Q: The target is pimeloyl-ACP methyl ester carboxylesterase from Streptosporangiaceae: MTMIESRGIAYDEAGRATGACADAVVLVHAGVADRRMWEHQFRTLAREHRVIRYDWRGHGESRDPGPEVCHHEDLLAVLDALHVRRAVLVGCSMGGGYGVEAALAAPGRVAGLALIGLPVRLVQPGTPV

The starting nanobody, numbered sequentially like the target, is: DVQLVESGGGSVQAGGSLRLSCAASGKTDSIGLMGWFRQAPGKEREGVAAGIRADGTTYYADSVKGRFTVSLDNAENTVYLQMNSLKPEDTALYYCAAWERRPGYGVYILRLDYWGQGTQVTVSS

Here is the predicted structure of the unmutated complex.
Amino acid sequence: MTMIESRGIAYDEAGRATGACADAVVLVHAGVADRRMWEHQFRTLAREHRVIRYDWRGHGESRDPGPEVCHHEDLLAVLDALHVRRAVLVGCSMGGGYGVEAALAAPGRVAGLALIGLPVRLVQPGTPV
Amino acid sequence: DVQLVESGGGSVQAGGSLRLSCAASGKTDSIGLMGWFRQAPGKEREGVAAGIRADGTTYYADSVKGRFTVSLDNAENTVYLQMNSLKPEDTALYYCAAWERRPGYGVYILRLDYWGQGTQVTVSS
């Protein structure tokens, strides 16, 4: 079963947390994509982490949104439905913005953010520390 | 190894304004996002507003949108919260918070690592 029926959200889950205090990793796709953009990361991260990817509503296999959809609330509902107490959120573009909004709304649920190519500018490559 | 110090709290009548400031010191070049949280008695801590240091993008809780403005002074390592049209429901202890930016090639990695001690805002009817 790969659907959160109450919200019509399609998802994949793989891997298991390792160690005593391991947060899940949730992958939040870009506005022009769906959860399949994460295929490589999903497989690789699942070797050592519990990894979740989902289609936010209006994309992929998820239900089309109604006029009152709130995507960061849907993100938090994914954590609730899958019994994820705390996650690292990895978001691309609009998905990264939903991650920041979720971290503000529920800071105890978000262990960290990794932001890629969203309205916040990416750190320029080529200057390693 | 970042210290955050809030100031500007106080008491004000409903409809009034206050401006909070939070100065960061220590290894401040590691800060990627700064913002404000608040906690009223008997309630969970909630995010109010935040700004990304790299490009100034801001985020707001729905309950304060249009009334509060977060701004960043990167030269002074300071984040501000301008609070207008204050309501009794805004009464809370306001915390400055900072997300540390971790090294990550081509990725902006943030963790919420630092909190201030808080400044009280009280809004009377």
């Amino acid at each position: 079963m790969t659907m959160i029926e109450s919200r019509g959200i399609a998802y994949d889950e793989a891997g298991r947390a390792t160690g005593a205090c391991a947060d899940a990793v949730v992958l939040v796709h870009a506005g022009v994509a769906d959860r399949r953009m994460w295929e490589h990361q999903f497989r690789t991260l699942a070797r050592e982490h519990r990894v979740i990817r989902y289609d936010w509503r209006g994309h992929g296999e998820s239900r089309d949104p109604g006029p009152e959809v709130c995507h960061h609330e849907d993100l938090l509902a994914v954590l609730d439905a899958l019994h994820v107490r705390r996650a690292v959120l990895v978001g691309c573009s609009m998905g990264g913005g939903y991650g920041v909004e979720a971290a503000l709304a529920a800071p105890g649920r978000v262990a960290g953010l990794a932001l890629i190519g969203l309205p916040v500018r990416l750190v320029q490559p080529g200057t390693p520390v | 190894d970042v210290q955050l110090v809030e100031s500007g709290g106080g008491s004000v009548q409903a409809g009034g304004s206050l401006r909070l400031s939070c100065a960061a010191s220590g290894k401040t070049d590691s800060i990627g996002l700064m913002g404000w949280f608040r906690q009223a008695p008997g309630k969970e801590r909630e995010g109010v507003a935040a700004g990304i240091r790299a490009d100034g993008t801001t985020y707001y809780a729905d309950s304060v949108k249009g009334r509060f403005t977060v701004s960043l002074d990167n030269a002074e390592n300071t984040v501000y919260l301008q609070m207008n049209s204050l309501k009794p429901e805004d009464t809370a202890l306001y915390y400055c918070a900072a997300w540390e930016r971790r090294p990550g090639y081509g990725v902006y990695i943030l963790r919420l690592d630092y909190w201030g001690q808080g400044t009280q805002v009280t809004v009377s009817s």

A: All structures here, and all verdicts on binding, are computed rather than measured.

Q: Is the Y105I variant predicted to bind the target more strongly?

A: Yes, it is predicted to bind far more strongly. The binder shifts its pose, but neither tyrosine nor the smaller isoleucine at this CDR3 position makes a steady target contact, so the contacts leave the gain unexplained. This variant becomes the template, the best design so far, on which further edits are made.

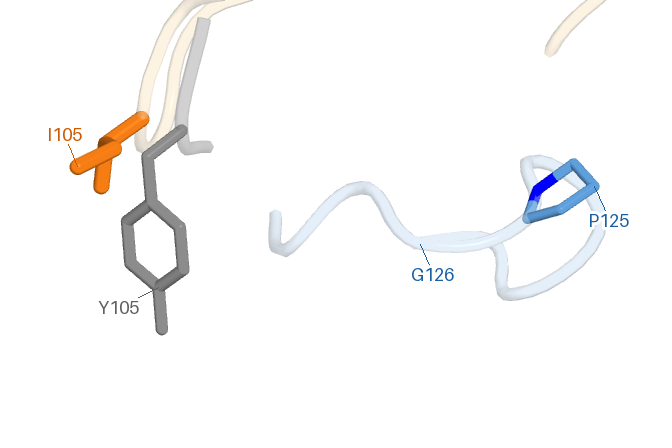
Y105I is shown with the old side chain in gray, the new one in orange, and target Pro125 and Gly126 in blue. The close-ups each come from a single predicted structure, whose polar contacts are dashed; only those that persist from model to model count as bonds in the text.

Q: Would you expect L110S to loosen the binder's hold?

A: Yes, the predicted hold loosens greatly. In CDR3, Leu110 forms a backbone hydrogen bond with target Leu113 and packs against Leu113 and Leu115, both in a strand. Serine keeps the bond but loses the packing, and the pose shifts. A small polar side chain probably cannot cover this hydrophobic patch.

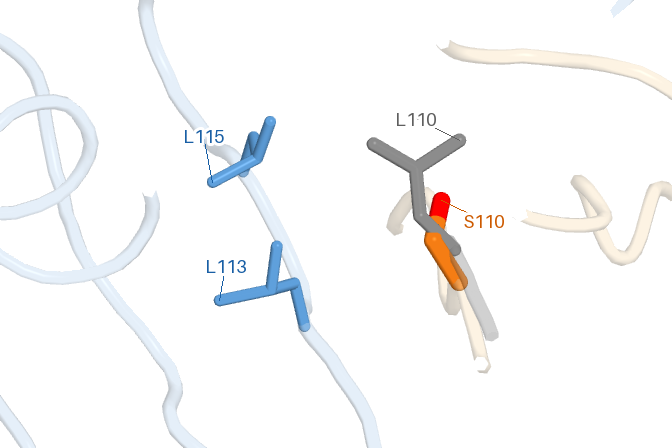
L110S is shown with target Leu113 and Leu115.

Q: Compared with the template, does D55F/L110I have improved binding?

A: No, computed binding declines sharply. In CDR2, Phe55 meets target Leu118 where aspartate met Pro119. Ile110 keeps the backbone bond but loses its packing against target Leu113 and Leu115, while in the shifted pose binder Trp99 gains Ala103 and Leu113. Leucine's shape may matter as well as its hydrophobicity, though either edit could cause the decline.

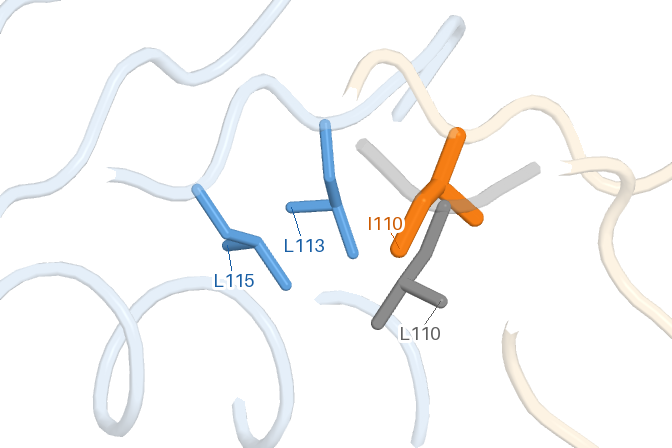
L110I is shown with target Leu113 and Leu115.

Q: Briefly: D55M and binding?

A: It impairs predicted binding severely. Methionine keeps aspartate's contact with target Pro119 and adds Val120, yet the pose moves. The added contact does not explain the loss; perhaps the acidic side chain helps maintain the loop's arrangement.

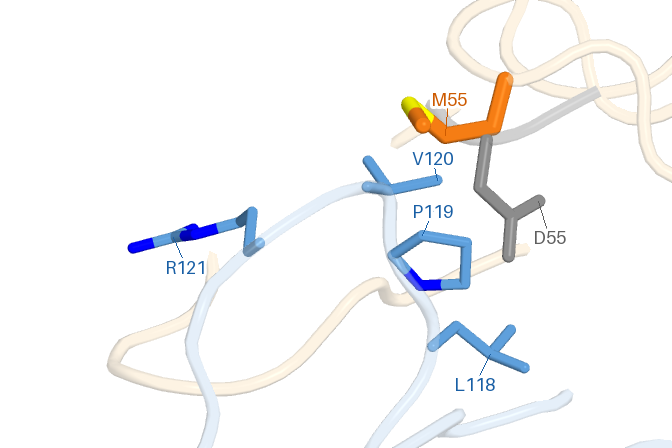
D55M is shown with target Leu118, Pro119, Val120 and Arg121.

Q: Is D113K expected to enhance or reduce affinity?

A: It is expected to enhance it, and the edit joins Y105I in the template. The binder's position 113, in CDR3, has no stable target contact before or after. Reversing its charge accompanies a change of pose, so the benefit may be indirect.

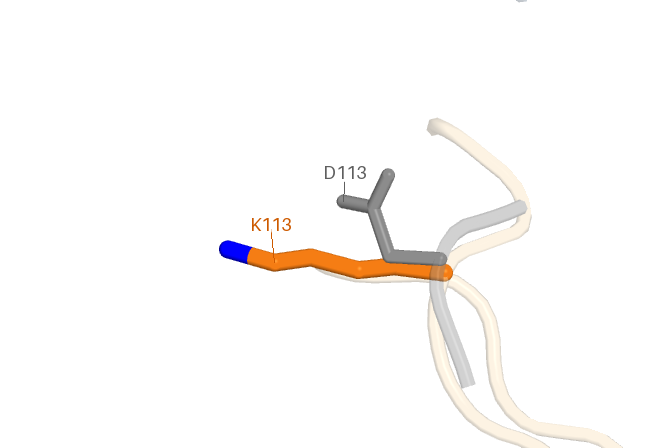
D113K is shown with no target residue close enough to draw.

Q: Does V107W/I109Y retain, exceed or fall short of the template's binding?

A: It falls short in the prediction. In CDR3, Val107 rests against target Ala114 and Ile116, whereas tryptophan keeps only Ile116. Ile109 merely grazes target Leu113 and Ala114, while tyrosine packs against both and Gly112. The pose shifts, so two large rings may be awkward along this strand, but their effects cannot be separated.

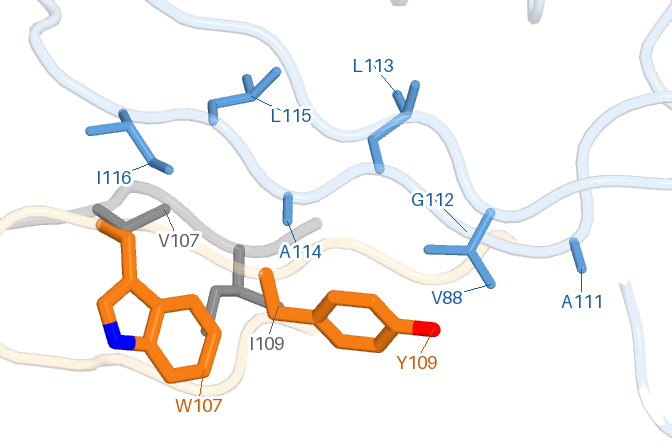
V107W/I109Y is shown with target Val88 and the stretch from Ala111 to Ile116.

Q: Is the Y59D variant predicted to bind more strongly?

A: No, it is predicted to bind far more weakly. Tyr59 in CDR2 lies against the target's helical Gly97, Val100 and Glu101. With aspartate, the binder cannot be placed reliably, so its new contacts are unknown. Losing the broad ring and bringing a negative charge near Glu101 are both plausible causes.

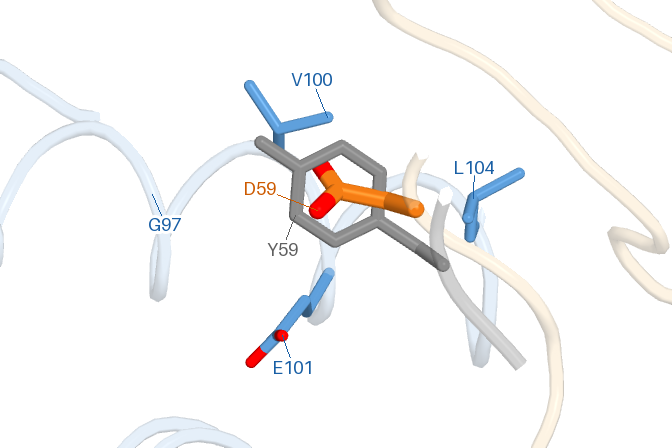
Y59D is shown with target Gly97, Val100, Glu101 and Leu104.

Q: Would you expect D55E to loosen the hold?

A: No, the modelled hold is essentially unchanged, and the template keeps Asp55. The longer glutamate trades target Pro119 for Leu118 and Val120. Given methionine's poor result, this suggests that charge or polarity matters more here than which neighbor is touched.

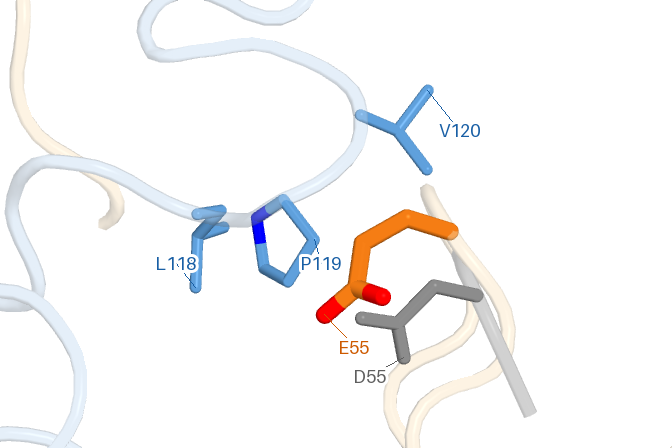
D55E is shown with target Leu118, Pro119 and Val120.

Q: Against the template, does A50M/I109L improve binding?

A: No, predicted binding declines. Met50 in CDR2 contacts target Leu104 as alanine does, and Leu109 settles against target Ala114. Binder Trp99 gains Ala103 and Leu113, but framework Phe37 loses Leu104, and Asp55 loses Pro119. Methionine may crowd Phe37 away from its partner, although neither edit is isolated.

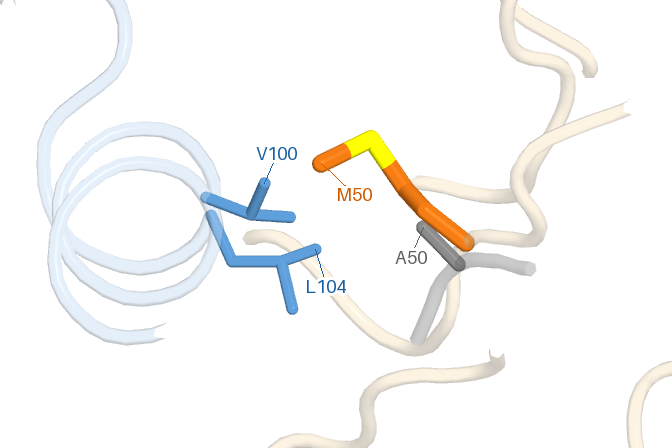
A50M is shown with target Val100 and Leu104.

Q: Briefly: Y108V and binding?

A: No real effect is predicted, so the template stands. Valine preserves this CDR3 position's backbone hydrogen bond to target Leu115 and its contact with Leu118. Packing against Leu115 disappears, as does binder Asp55's contact with Pro119. The backbone pairing seems to matter more than the ring.

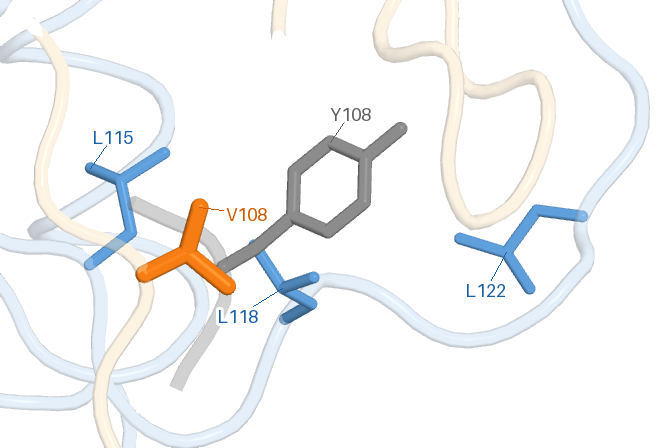
Y108V is shown with target Leu115, Leu118 and Leu122.

Q: Is A50W expected to enhance or reduce affinity?

A: It is expected to reduce it greatly. Tryptophan still touches target Leu104, but the pose moves and binder Phe37 loses that residue, while binder Trp99 picks up Ala103 and Leu113. The large indole probably does not fit the space around Leu104 that accommodates alanine.

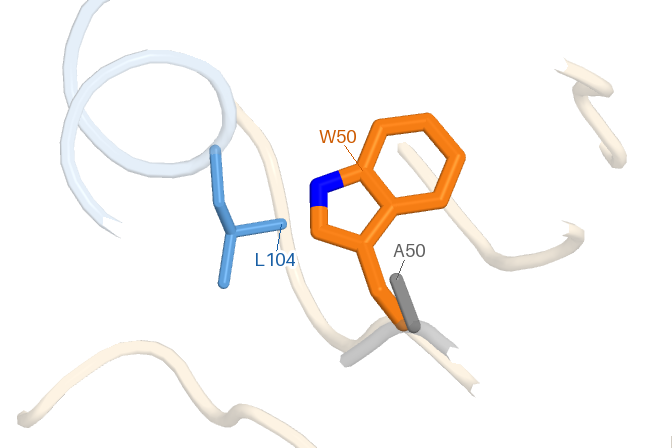
A50W is shown with target Leu104.

Q: Does I109W/L110M retain, exceed or fall short of the template's binding?

A: Its computed binding falls short. Trp109 packs against target Ala114, which isoleucine only brushes. Met110 keeps the backbone bond to target Leu113, but its packing moves from that residue to Leu115. This fits a preference for leucine at 110, though the bulky tryptophan could also be responsible.

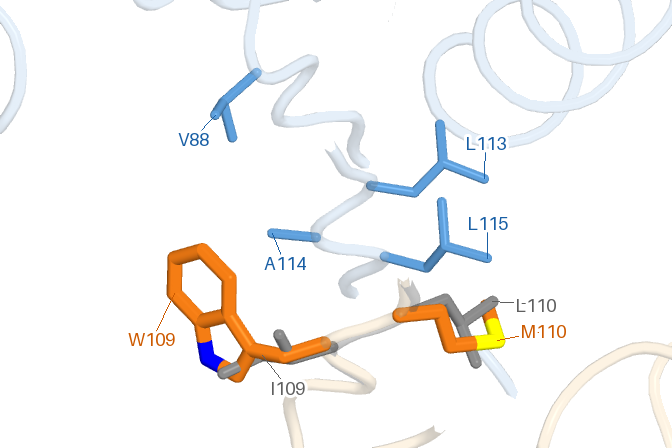
I109W/L110M is shown with target Val88, Leu113, Ala114 and Leu115.

Q: Is the I105Y/V107P variant predicted to bind more strongly?

A: No, predicted binding is comparable, and neither edit is kept. The restored Tyr105, like isoleucine, has no steady partner. Pro107 keeps target Ile116 but loses Ala114, and in the shifted pose binder Ile52 gains Leu118 and Ile109 gains Ala114. Since undoing Y105I might be expected to hurt, proline may compensate or make position 105 less important.

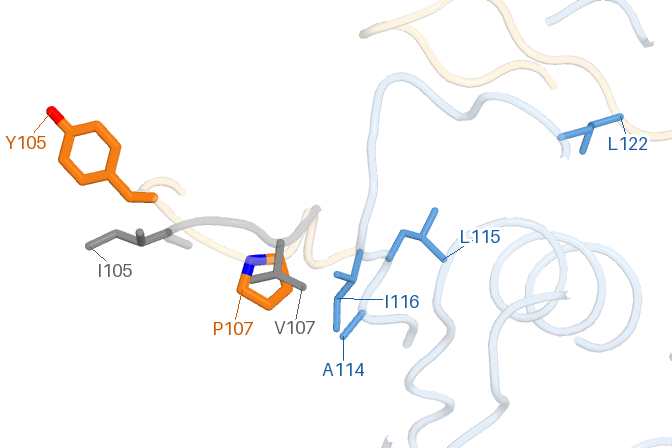
I105Y/V107P is shown with target Ala114, Leu115, Ile116 and Leu122.

Q: Would you expect G106Y to loosen the hold?

A: No, the predicted hold stays about the same, and the template keeps glycine. Gly106 in CDR3 just skims target Ile116, and tyrosine only skims Leu115 and Ile116 as the pose shifts. There seems to be room for a ring, but this one finds no snug seat.

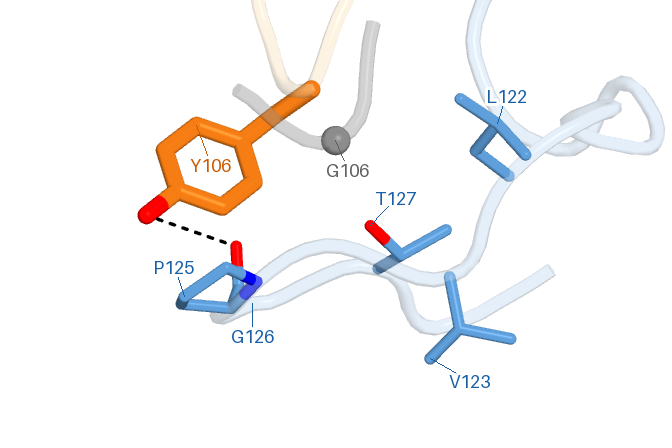
G106Y is shown with target Leu122, Val123, Pro125, Gly126 and Thr127.

Q: Compared with the template, does A50I/G106F improve binding?

A: No, modelled binding is on a par, so neither is carried forward. Ile50 reaches target Val100 as well as Leu104, and Phe106 nestles against target Gln41, Leu45, Val90 and Ile116. In the new pose, binder Ile105 gains Leu45, and Ile109 gains Gly112 and Ala114. However, binder Phe37, Asp55 and Val107 lose Leu104, Pro119 and Ala114, respectively. The gains and losses may cancel.

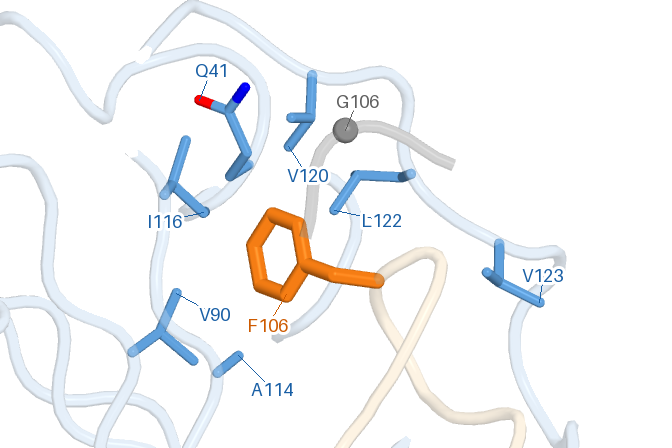
G106F is shown with the old binder laid onto the new pose, among target residues including Gln41, Val90 and Ile116.

Q: Briefly: L33I/A54S and binding?

A: The pair improves predicted binding, and both edits enter the template. In CDR1, position 33 exchanges a light touch on target Val100 for light touches on Leu113 and Leu115. In CDR2, Ser54 gives up alanine's contact with target Arg121. The pose shifts, bringing binder Ile109 against Val88 and Gly112, while Asp55 loses Pro119 and Val107 loses Ala114 and Ile116. Better seating of Ile109 may help, but neither edit can take the credit alone.

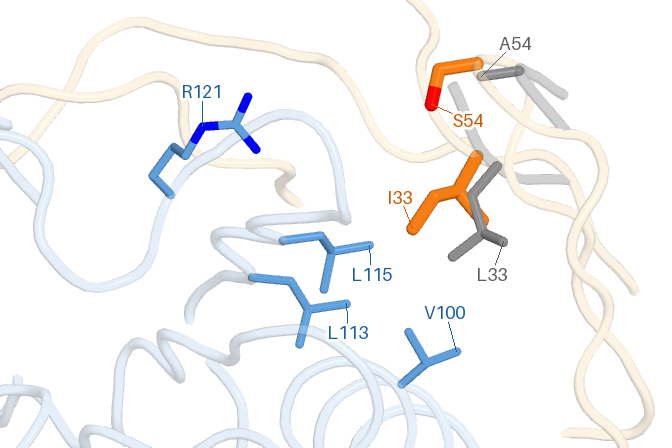
L33I/A54S is shown with target Val100, Leu113, Leu115 and Arg121.

Q: Is I33Q/Y59E expected to enhance or reduce affinity?

A: It is expected to reduce it drastically. In the template, Ile33 brushes target Leu113 and Leu115, and Tyr59 covers target Gly97, Val100 and Glu101. The variant has no dependable pose to compare. As with Y59D, an acid replaces the ring near Glu101, which is a likely cause, though the polar Gln33 may contribute.

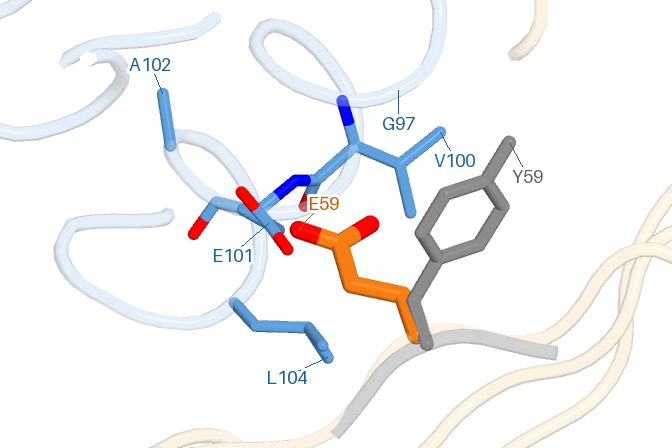
Y59E is shown with the variant laid onto the template's pose, beside target Gly97, Val100, Glu101, Ala102 and Leu104.

Q: Which design is best overall?

A: The one carrying L33I/A54S/Y105I/D113K, which has a confidently modelled interface and is predicted to bind far better than the start: DVQLVESGGGSVQAGGSLRLSCAASGKTDSIGIMGWFRQAPGKEREGVAAGIRSDGTTYYADSVKGRFTVSLDNAENTVYLQMNSLKPEDTALYYCAAWERRPGIGVYILRLKYWGQGTQVTVSS

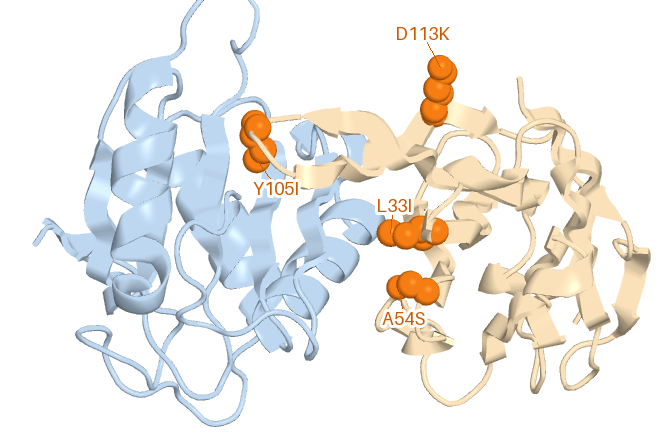
The final complex is shown with the target in pale blue, the binder in pale orange, and side chains that differ from the start as orange spheres.

Q: What does this target want from a binder?

A: The predictions favor covering two largely hydrophobic patches. On the target's helical patch, binder Tyr59 lies across Gly97, Val100 and Glu101. Target Leu104 is held by binder Phe37, Ala50 and a backbone hydrogen bond from Gly47, with Phe37 also touching Pro107. Tyrosine at 59 and a small residue at 50 are favored, although Ile50 is tolerated alongside Phe106.

On the target's strands, binder Leu110 supplies a backbone bond to Leu113 and packs against Leu113 and Leu115, while Ile109 meets Val88 and Gly112. Every variant replacing Leu110 fares worse, though only serine is tested alone. Binder positions 106 and 108 are more forgiving.

The predictions also favor the binder's Ile105, which ends up against target His49, its Lys113, and Ile33 together with Ser54, all possibly acting through the pose. They favor keeping an acid at 55, and avoiding methionine there, acids at 59, tryptophan at 50 and serine at 110. A larger side chain or an extra contact does not by itself mean better predicted binding.